Target, a JAB domain-containing protein from the TACK group: MKVSMGRMLLEAMLGLAREQHPHEVVLLLRGRTKGDTVRVEDFLVPPLAVGGSGFAEFPLHMLPIDFSIVGTAHSHPSGVLRPSVGDLNHFYGRIMILLAHPYTLTKAAAFNARGERLPIEVRD

Starting nanobody, numbered sequentially along its chain: QVQLVETGGGLVQAGGSLRLSCAASGSTSSINFMGWFRQAPGKEREFVATIMLSSDFTYYADSVKGRFTISRDNGKNMVYLQMHSLKPEDTAIYYCAAGSLASIRSSEYWQYWGQGTQVTVSS

Backbone model:
């Protein structure tokens, strides 16, 4: 399984995380799964409580029924580019993207539900 | 059902300032975000800024960062867009939008829209 997304989309996600640092941001990823590729095409900002963290605090009844949601992204202000046990326990969709301080292109990584790293193909 | 009404548009010289207001009414308990989009003639509607009503989360398009400030009144019924250092390329119809989720790349998922207010920046 691999992840595909546009450079401008990834840069927008990293920029949002940078603007919110040191607060954690959580995003819903929209896209399509075709074969072994998850194509991320957009993201949505869910409502989260101030001072909350991770997807576990997102009120699931607020999530629209939308089969285009392929996963989540969230930021790690610590700079750690690996999922925690808590991240994996709250895994949603097909992929999880981590965005780590200092939020450069090399500080983004995708993971499956088992915490295994997935390649990200960044399209120009 | 939510109704959004924009005010504050007009004609301004380049370098000038305007403040747009958006009043929300109706069943507002289900909305979590308000924001601004703009559409210039012949162009697609583009994201400008958003604010979460329950927190101080804000986000701006790169083209307006440092020049525009989105804010809200002490409830979730009023949102403002303070615009400074206006440029001719800021000329557009500005639309207020509201929804339970925010999309910062497209108008999709924004559930409610105002009628728009014209901003014209002359050189």
């Amino acid at each position: 399984m691999k992840v595909s997304m546009g450079r401008m989309l990834l840069e927008a996600m990293l920029g949002l995380a940078r603007e919110q640092h040191p607060h954690e941001v959580v995003l819903l990823l929209r896209g399509r799964t075709k074969g072994d590729t998850v194509r991320v095409e957009d993201f949505l900002v869910p409502p989260l409580a101030v001072g909350g963290s991770g997807f576990a605090e997102f009120p699931l009844h607020m999530l629209p029924i939308d089969f285009s949601i392929v996963g989540t992204a969230h930021s790690h202000p610590s700079g750690v580019l690996r999922p925690s046990v808590g991240d994996l326990n709250h895994f949603y969709g097909r992929i999880m993207i981590l965005l780590a301080h200092p939020y450069t292109l090399t500080k983004a990584a995708a993971f499956n539900a088992r915490g295994e790293r997935l390649p990200i193909e960044v399209r120009d | 059902q939510v109704q959004l009404v924009e005010t504050g548009g007009g004609l301004v010289q380049a370098g000038g300032s305007l403040r747009l207001s958006c009043a929300a009414s109706g069943s507002t308990s289900s909305i979590n975000f308000m924001g601004w989009f703009r559409q210039a003639p012949g162009k697609e509607r583009e994201f400008v800024a958003t604010i979460m009503l329950s927190s101080d989360f804000t986000y701006y398009a790169d083209s307006v960062k440092g020049r525009f400030t989105i804010s809200r009144d002490n409830g979730k019924n009023m949102v403002y867009l303070q615009m400074h250092s206006l440029k001719p390329e800021d000329t557009a119809i500005y639309y207020c939008a509201a929804g339970s989720l925010a999309s910062i790349r497209s108008s999709e998922y924004w559930q409610y829209w105002g009628q728009g207010t014209q901003v014209t920046v002359s050189s």

All structures here are computed, not measured, as is every verdict on whether a mutation strengthens, weakens or preserves binding.

## Step 1: S100T and R105G

Both positions are in the binder's CDR3. Ser100 grazes the target's Pro47, while Arg105 lies against Leu9, Asp42 and Phe43 and forms a salt bridge with Asp42. Taken on its own, this pair is predicted to disfavor binding.

Thr100 rests on Pro47, but Gly105 hardly reaches Asp42, and the binder shifts, drawing CDR1 off the target's Pro46 and Pro47. Losing arginine's charge and long side chain is the likely cost. The starting design remains the incumbent.

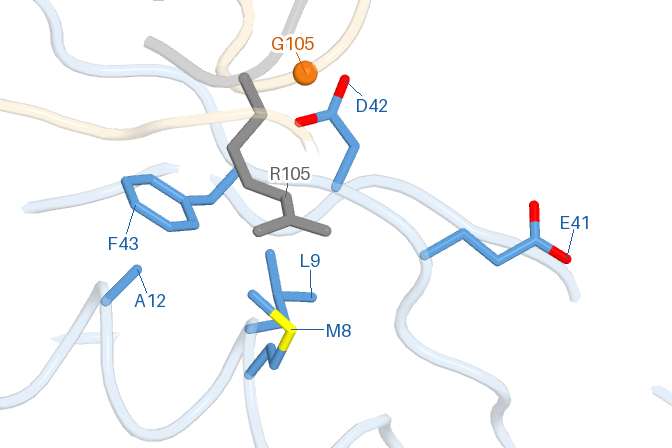
R105G beside the target's Leu9, Asp42 and Phe43, with the old side chain in gray, the new in orange and target residues in blue. These views use one predicted model apiece and draw its polar contacts as dashes; the discussion ignores those that don't recur across predictions.

## Step 2: M52F and F57R

In CDR2, Met52 sits on the target's Pro47, and Phe57 on Leu16, Gln20 and Val45. This double mutation is modeled, and it appears to impair binding severely.

No reliable pose emerges. Arginine may be a poor substitute on a largely hydrophobic patch, and a rigid ring may not fit where flexible methionine does.

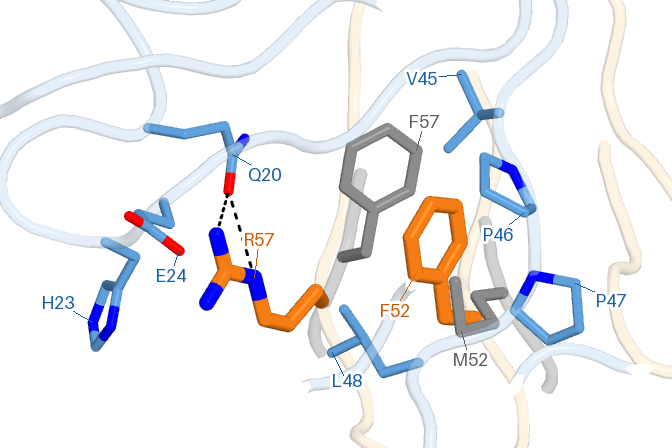
F57R and M52F near the target's Gln20, Val45 and Pro47.

## Step 3: F57N and L101K

The binder's Phe57 covers the target's Leu16 and Val45, and Leu101 in CDR3 nestles against Pro46, Phe58 and Pro64. Following these mutations, the complex is predicted to be much less stable.

The binder cannot be placed with confidence. Both mutations bring polar groups to greasy surfaces, so either could be responsible.

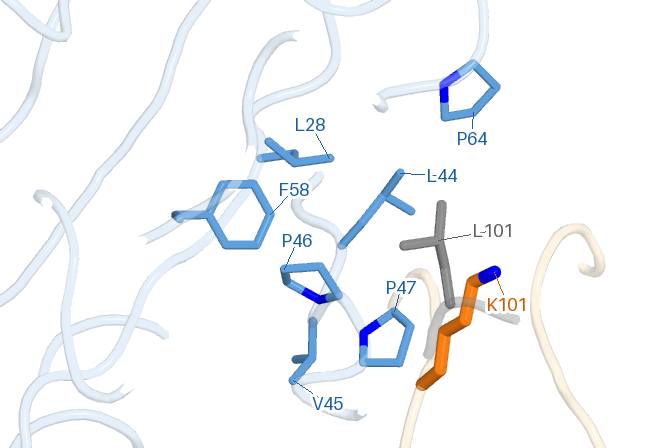
L101K among the target's Leu44, Pro46, Phe58 and Pro64.

## Step 4: F33Y and S100Y

Phe33 in CDR1 lies along the target's Val45, Pro46 and Pro47, and Ser100 just brushes Pro47. The two tyrosines probably leave the binder holding the target about as tightly in the model.

Tyr33 hydrogen-bonds to the Pro46 backbone but gives up Pro47, which Tyr100 now covers along with the target's Phe58. The added contacts bring no clear gain, and the incumbent stays.

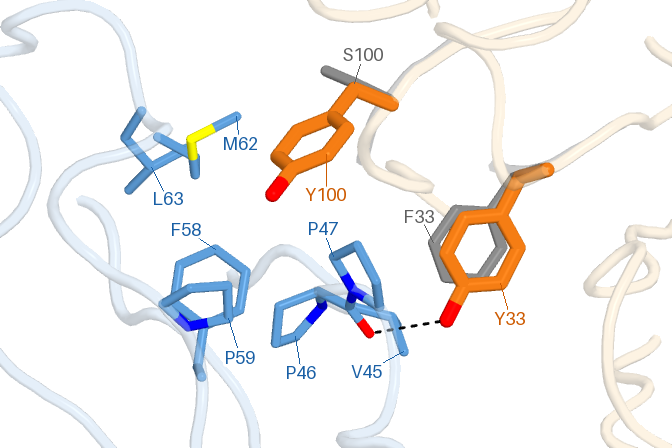
F33Y and S100Y with the target's Val45, Pro46, Pro47 and Phe58.

## Step 5: M52F and R105K

The binder's Met52 contacts the target's Pro47, and Arg105 pairs with Asp42. Predicted binding after these mutations deteriorates sharply.

There is no dependable pose to inspect. Lysine keeps the charge but lacks arginine's broad hydrogen-bonding group. However, M52F is also present in step 2, so it may be the culprit.

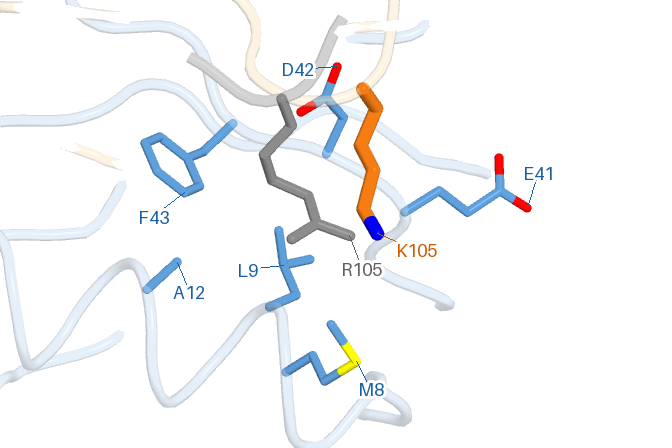
R105K near the target's Leu9, Asp42 and Phe43.

## Step 6: S55I and R105S

Ser55 in CDR2 has no lasting contact with the target, whereas Arg105 spans Leu9, Asp42 and Phe43. In terms of predicted binding, the pair is a step backward from the incumbent.

Ile55 reaches the target's Gln20 and Val50, and Ser105 hydrogen-bonds to Asp42. These seem too little to replace arginine's packing and charge.

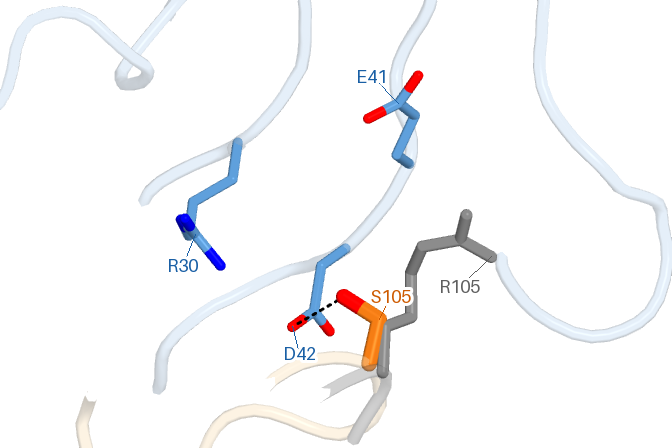
R105S by the target's Arg30, Glu41 and Asp42, with the old binder laid onto the new pose.

## Step 7: Y59L and S103H

Tyr59 in CDR2 leans on the target's Leu16, and Ser103 in CDR3 skims Asp42, Phe43 and Leu44. Taken together, the mutations appear to disfavor binding strongly in the model.

No convincing pose is found. Histidine may be too bulky so close to the target's strand, or leucine too short to stand in for tyrosine.

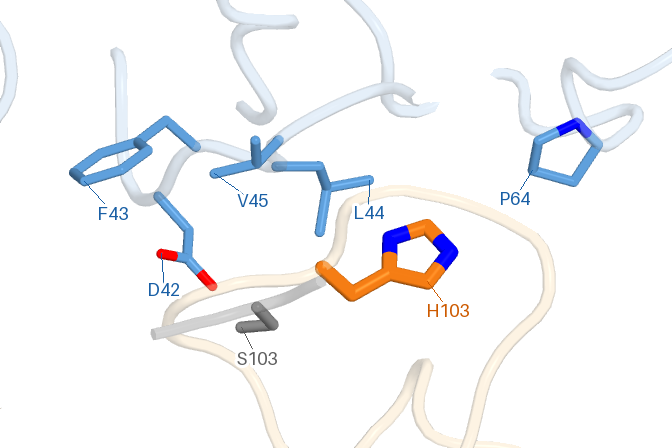
S103H near the target's Asp42, Phe43 and Leu44, with the variant laid onto the earlier design's pose.

## Step 8: S55N and S103T

The binder's Ser55 has no steady partner, and Ser103 only skims the target's strand from Asp42 to Leu44. When modeled, these two mutations appear to impair binding.

Asn55 hydrogen-bonds to the target's Val50 backbone and Thr103 meets Leu44, but the binder's Phe33 and Met52 both lose Pro47. Even an extra methyl at 103 may disturb the fit, though its effect is not isolated.

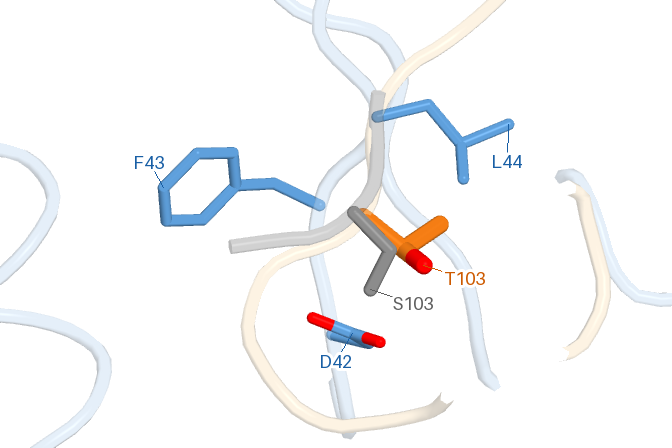
S103T beside the target's Asp42, Phe43 and Leu44.

## Step 9: F33V and D56R

The binder's Phe33 rests on the target's Val45, Pro46 and Pro47, while Asp56 in CDR2 makes no steady contact. Following these mutations, the computed complex is more stable, and both are carried into the new incumbent.

Val33 falls out of contact, and Arg56 forms a salt bridge with the target's Glu19. The pose shifts, moving the binder's Asn32 from Pro47 to Leu48 and Met52 onto Leu16 and Val45. Swapping a negative charge for a positive one near Glu19 plausibly helps, although the smaller residue at 33 may also allow the shift.

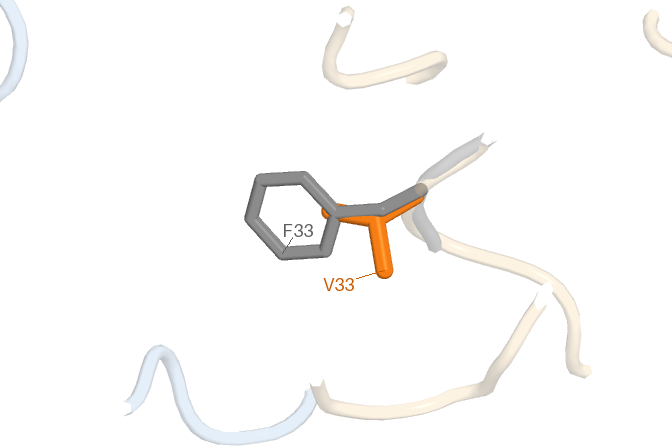
F33V, with the old binder laid onto the new pose and no target residue close enough to draw.

## Step 10: S54G and R56D

In the incumbent's CDR2, Ser54 touches the target's Leu48 and Arg56 pairs with Glu19. These mutations probably leave the binder attached far less tightly, according to the prediction.

The pose becomes uncertain. Aspartate would repel Glu19, which supports a role for the arginine, but glycine may also loosen the loop.

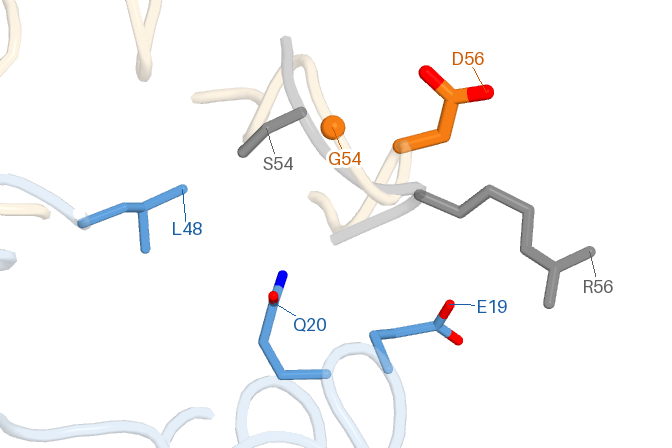
S54G and R56D near the target's Glu19, Gln20 and Leu48.

## Step 11: S100T and R105V

The binder's Ser100 grazes the target's Pro46 and Pro47. Arg105 now lies against Leu9 and Asp42, hydrogen-bonding to the Glu41 backbone and, through its own backbone, to Asp42. Computed binding after this pair deteriorates.

Thr100 meets Pro47, and Val105 keeps the backbone bond to Asp42 but reaches neither Leu9 nor Glu41. The binder also loses contacts with Leu48. Arginine's reach again seems to matter, though S100T, shared with step 1, cannot be cleared.

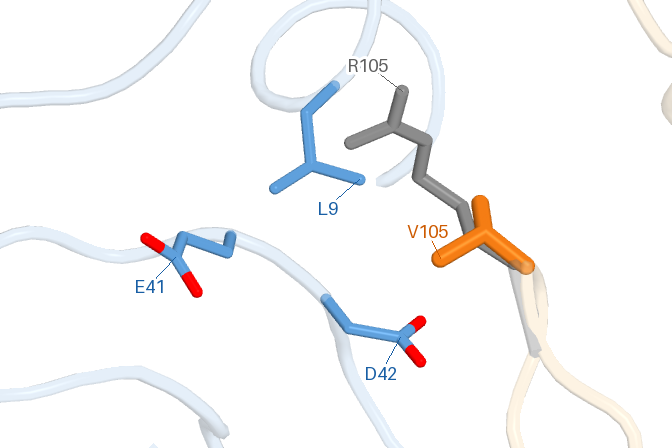
R105V with the target's Leu9, Glu41 and Asp42.

## Step 12: R105Y and S106K

The binder's Arg105 engages the target's Leu9, Glu41 and Asp42, and its neighbor Ser106 hydrogen-bonds to Arg30 and Asp42. For predicted binding, this is a large step backward from the incumbent.

No trustworthy pose results. Tyrosine is unlikely to reproduce arginine's bonds, and lysine would put a positive charge beside the target's Arg30.

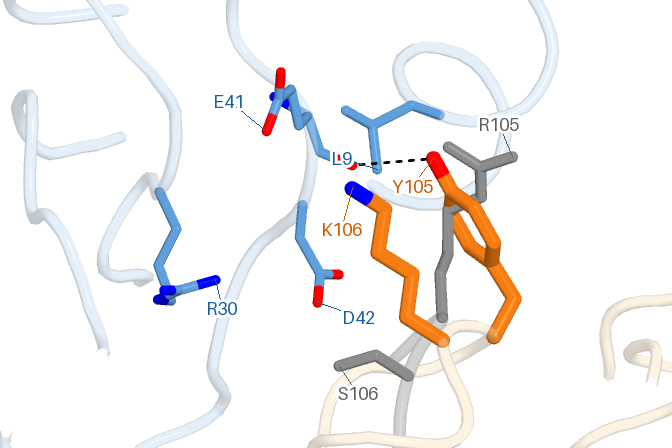
R105Y and S106K near the target's Leu9, Arg30, Glu41 and Asp42.

## Step 13: S55N and Y109R

The binder's Ser55 brushes the target's Glu19 and Gln20. Tyr109 in CDR3 lies on Leu44, Leu63 and Pro64 and hydrogen-bonds to Asp66. Taken on its own, the pair is computed to disfavor binding heavily.

The model settles on no clear pose. Arginine could in principle pair with Asp66, but it probably cannot replace the ring on this hydrophobic patch and may repel the target's Arg30. S55N could contribute too.

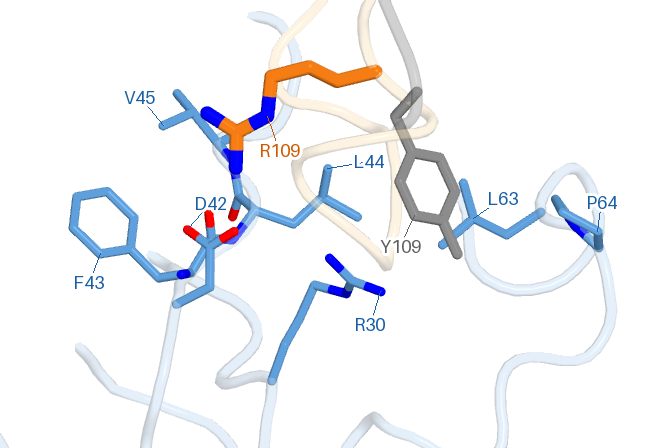
Y109R near the target's Arg30, Leu44, Leu63 and Pro64, with the variant laid onto the earlier design's pose.

## Step 14: V33F and A102V

The binder's Val33 has no stable contact, and Ala102 in CDR3 makes a backbone-to-backbone hydrogen bond with the target's Val45. The modeled mutations appear to enhance binding, and both join the incumbent.

Val102 keeps that bond and adds side-chain packing on Val45, which the restored Phe33 also contacts. The binder's Met52 withdraws from Leu16 and Val45, while Phe57 gains Gly15. Better burial of Val45 is a likely reason, with the credit undivided between the two.

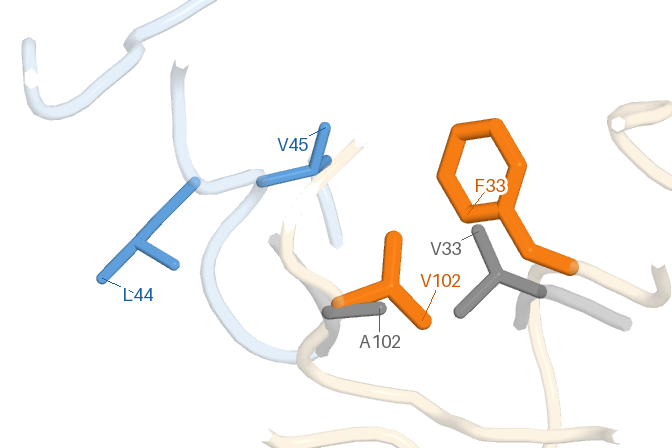
A102V and V33F beside the target's Leu44 and Val45.

## Step 15: F33Y and S106N

The binder's Phe33 sits on the target's Val45, and Ser106 hydrogen-bonds to Arg30 and Asp42. Following these mutations, the modeled complex is far less stable.

Tyr33 bonds to the Pro46 backbone, as in step 4, while Asn106 scarcely touches Asp42. The binder slides back toward Pro47, so that Arg56 loses its backbone bond to Glu19 and Phe57 leaves Ala12 and Gly15. This displacement from the target's helix may be the cost, and either mutation could cause it.

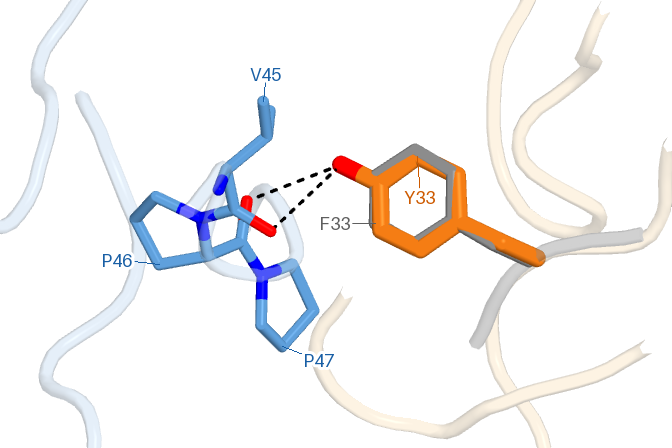
F33Y by the target's Val45, Pro46 and Pro47, with the old binder laid onto the new pose.

## Step 16: S55D and L101Y

The binder's Ser55 lightly touches the target's Glu19 and Gln20, and Leu101 lies on Leu44, Pro46 and Pro47. By prediction, the pair probably leaves the target much less tightly bound.

Asp55 only grazes Val50. Tyr101 extends to the target's Leu28, Phe58 and Leu63 but leaves Leu44, and the pose shifts with the same helix losses as in step 15. Aspartate may be repelled by Glu19, or the tyrosine hydroxyl may sit badly among nonpolar residues.

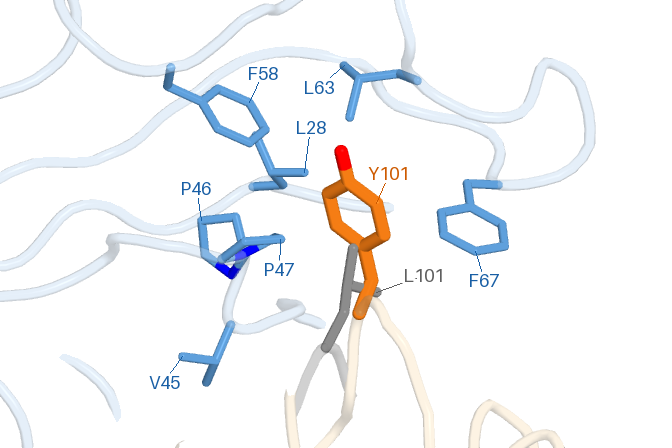
L101Y among the target's Leu28, Pro46, Pro47, Phe58 and Leu63.

## Step 17: N32D and L101F

Asn32 in CDR1 skims the target's Pro46, Pro47 and Leu48, while Leu101 contacts Leu44, Pro46 and Pro47. Predicted binding after these mutations improves, and the incumbent takes both.

Asp32 settles against Leu48. Phe101 keeps leucine's partners and adds Val45 and Pro64, probably filling the hydrophobic site better, though N32D may share the credit. The gain comes despite the binder's Ser106 losing hydrogen bonds to Arg30 and Asp42, which suggests those are dispensable.

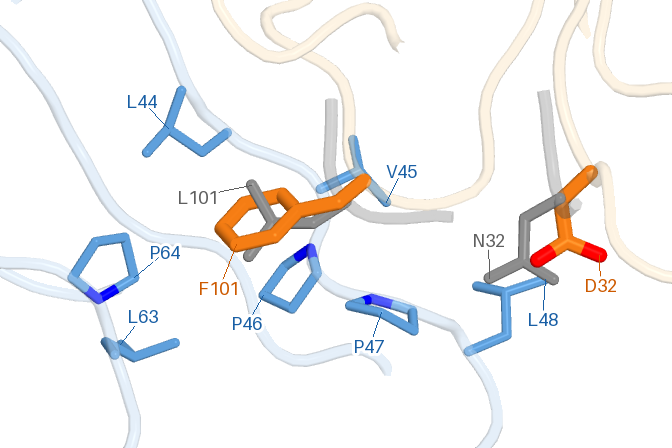
L101F and N32D with the target's Leu44 to Leu48 and Pro64.

## Step 18: F57L and F101K

The binder's Phe57 covers the target's Ala12, Gly15 and Leu16, and Phe101 spans Leu44 to Pro47 plus Pro64. In computed binding, this pair is a long way behind the incumbent.

Leu57 loses Ala12, Lys101 retains only Leu44 and Pro47, and the binder's Arg56 loses its backbone bond to Glu19. Both sites seem to prefer a broad nonpolar ring, and lysine adds a charge that is costly to bury.

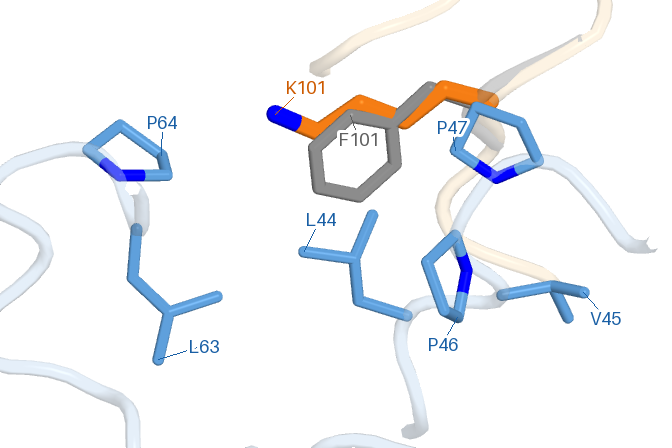
F101K among the target's Leu44, Val45, Pro46, Pro47 and Pro64.

## What the target wants

The best design comes from step 17 and carries N32D, D56R, L101F and A102V. It is predicted to bind far better than the start, with a confidently modeled interface.

Final sequence: QVQLVETGGGLVQAGGSLRLSCAASGSTSSIDFMGWFRQAPGKEREFVATIMLSSRFTYYADSVKGRFTISRDNGKNMVYLQMHSLKPEDTAIYYCAAGSFVSIRSSEYWQYWGQGTQVTVSS

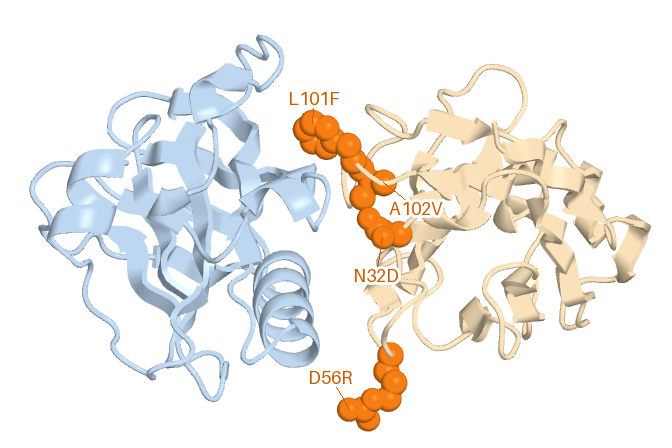
The final complex, with the target pale blue, the binder pale orange and side chains that differ from the start as orange spheres.

Mutations come in pairs throughout, so single-position preferences are inferences. The predictions favor a CDR3 that hydrogen-bonds along the target's strand from Glu41 to Val45 and covers the nonpolar surface beside it. That means phenylalanine at binder position 101, valine at 102 backed by Phe33, and a small serine at 103. Arg105 supplies the reach to the target's Leu9 and Glu41, and Tyr109 combines packing on Leu44 and Pro64 with a bond to Asp66.

On the target's helix, the predictions favor the binder's Phe57 and Tyr59 over the Ala12 to Leu16 patch, and arginine at 56 near Glu19, although its final contact there is through the backbone.

They disfavor polar or charged side chains at binder positions 57 and 101, acids at 55 or 56, phenylalanine at 52, larger residues at 103 or 106, and every tested replacement of Arg105. New contacts that come with a slide away from the helix are not predicted to pay off.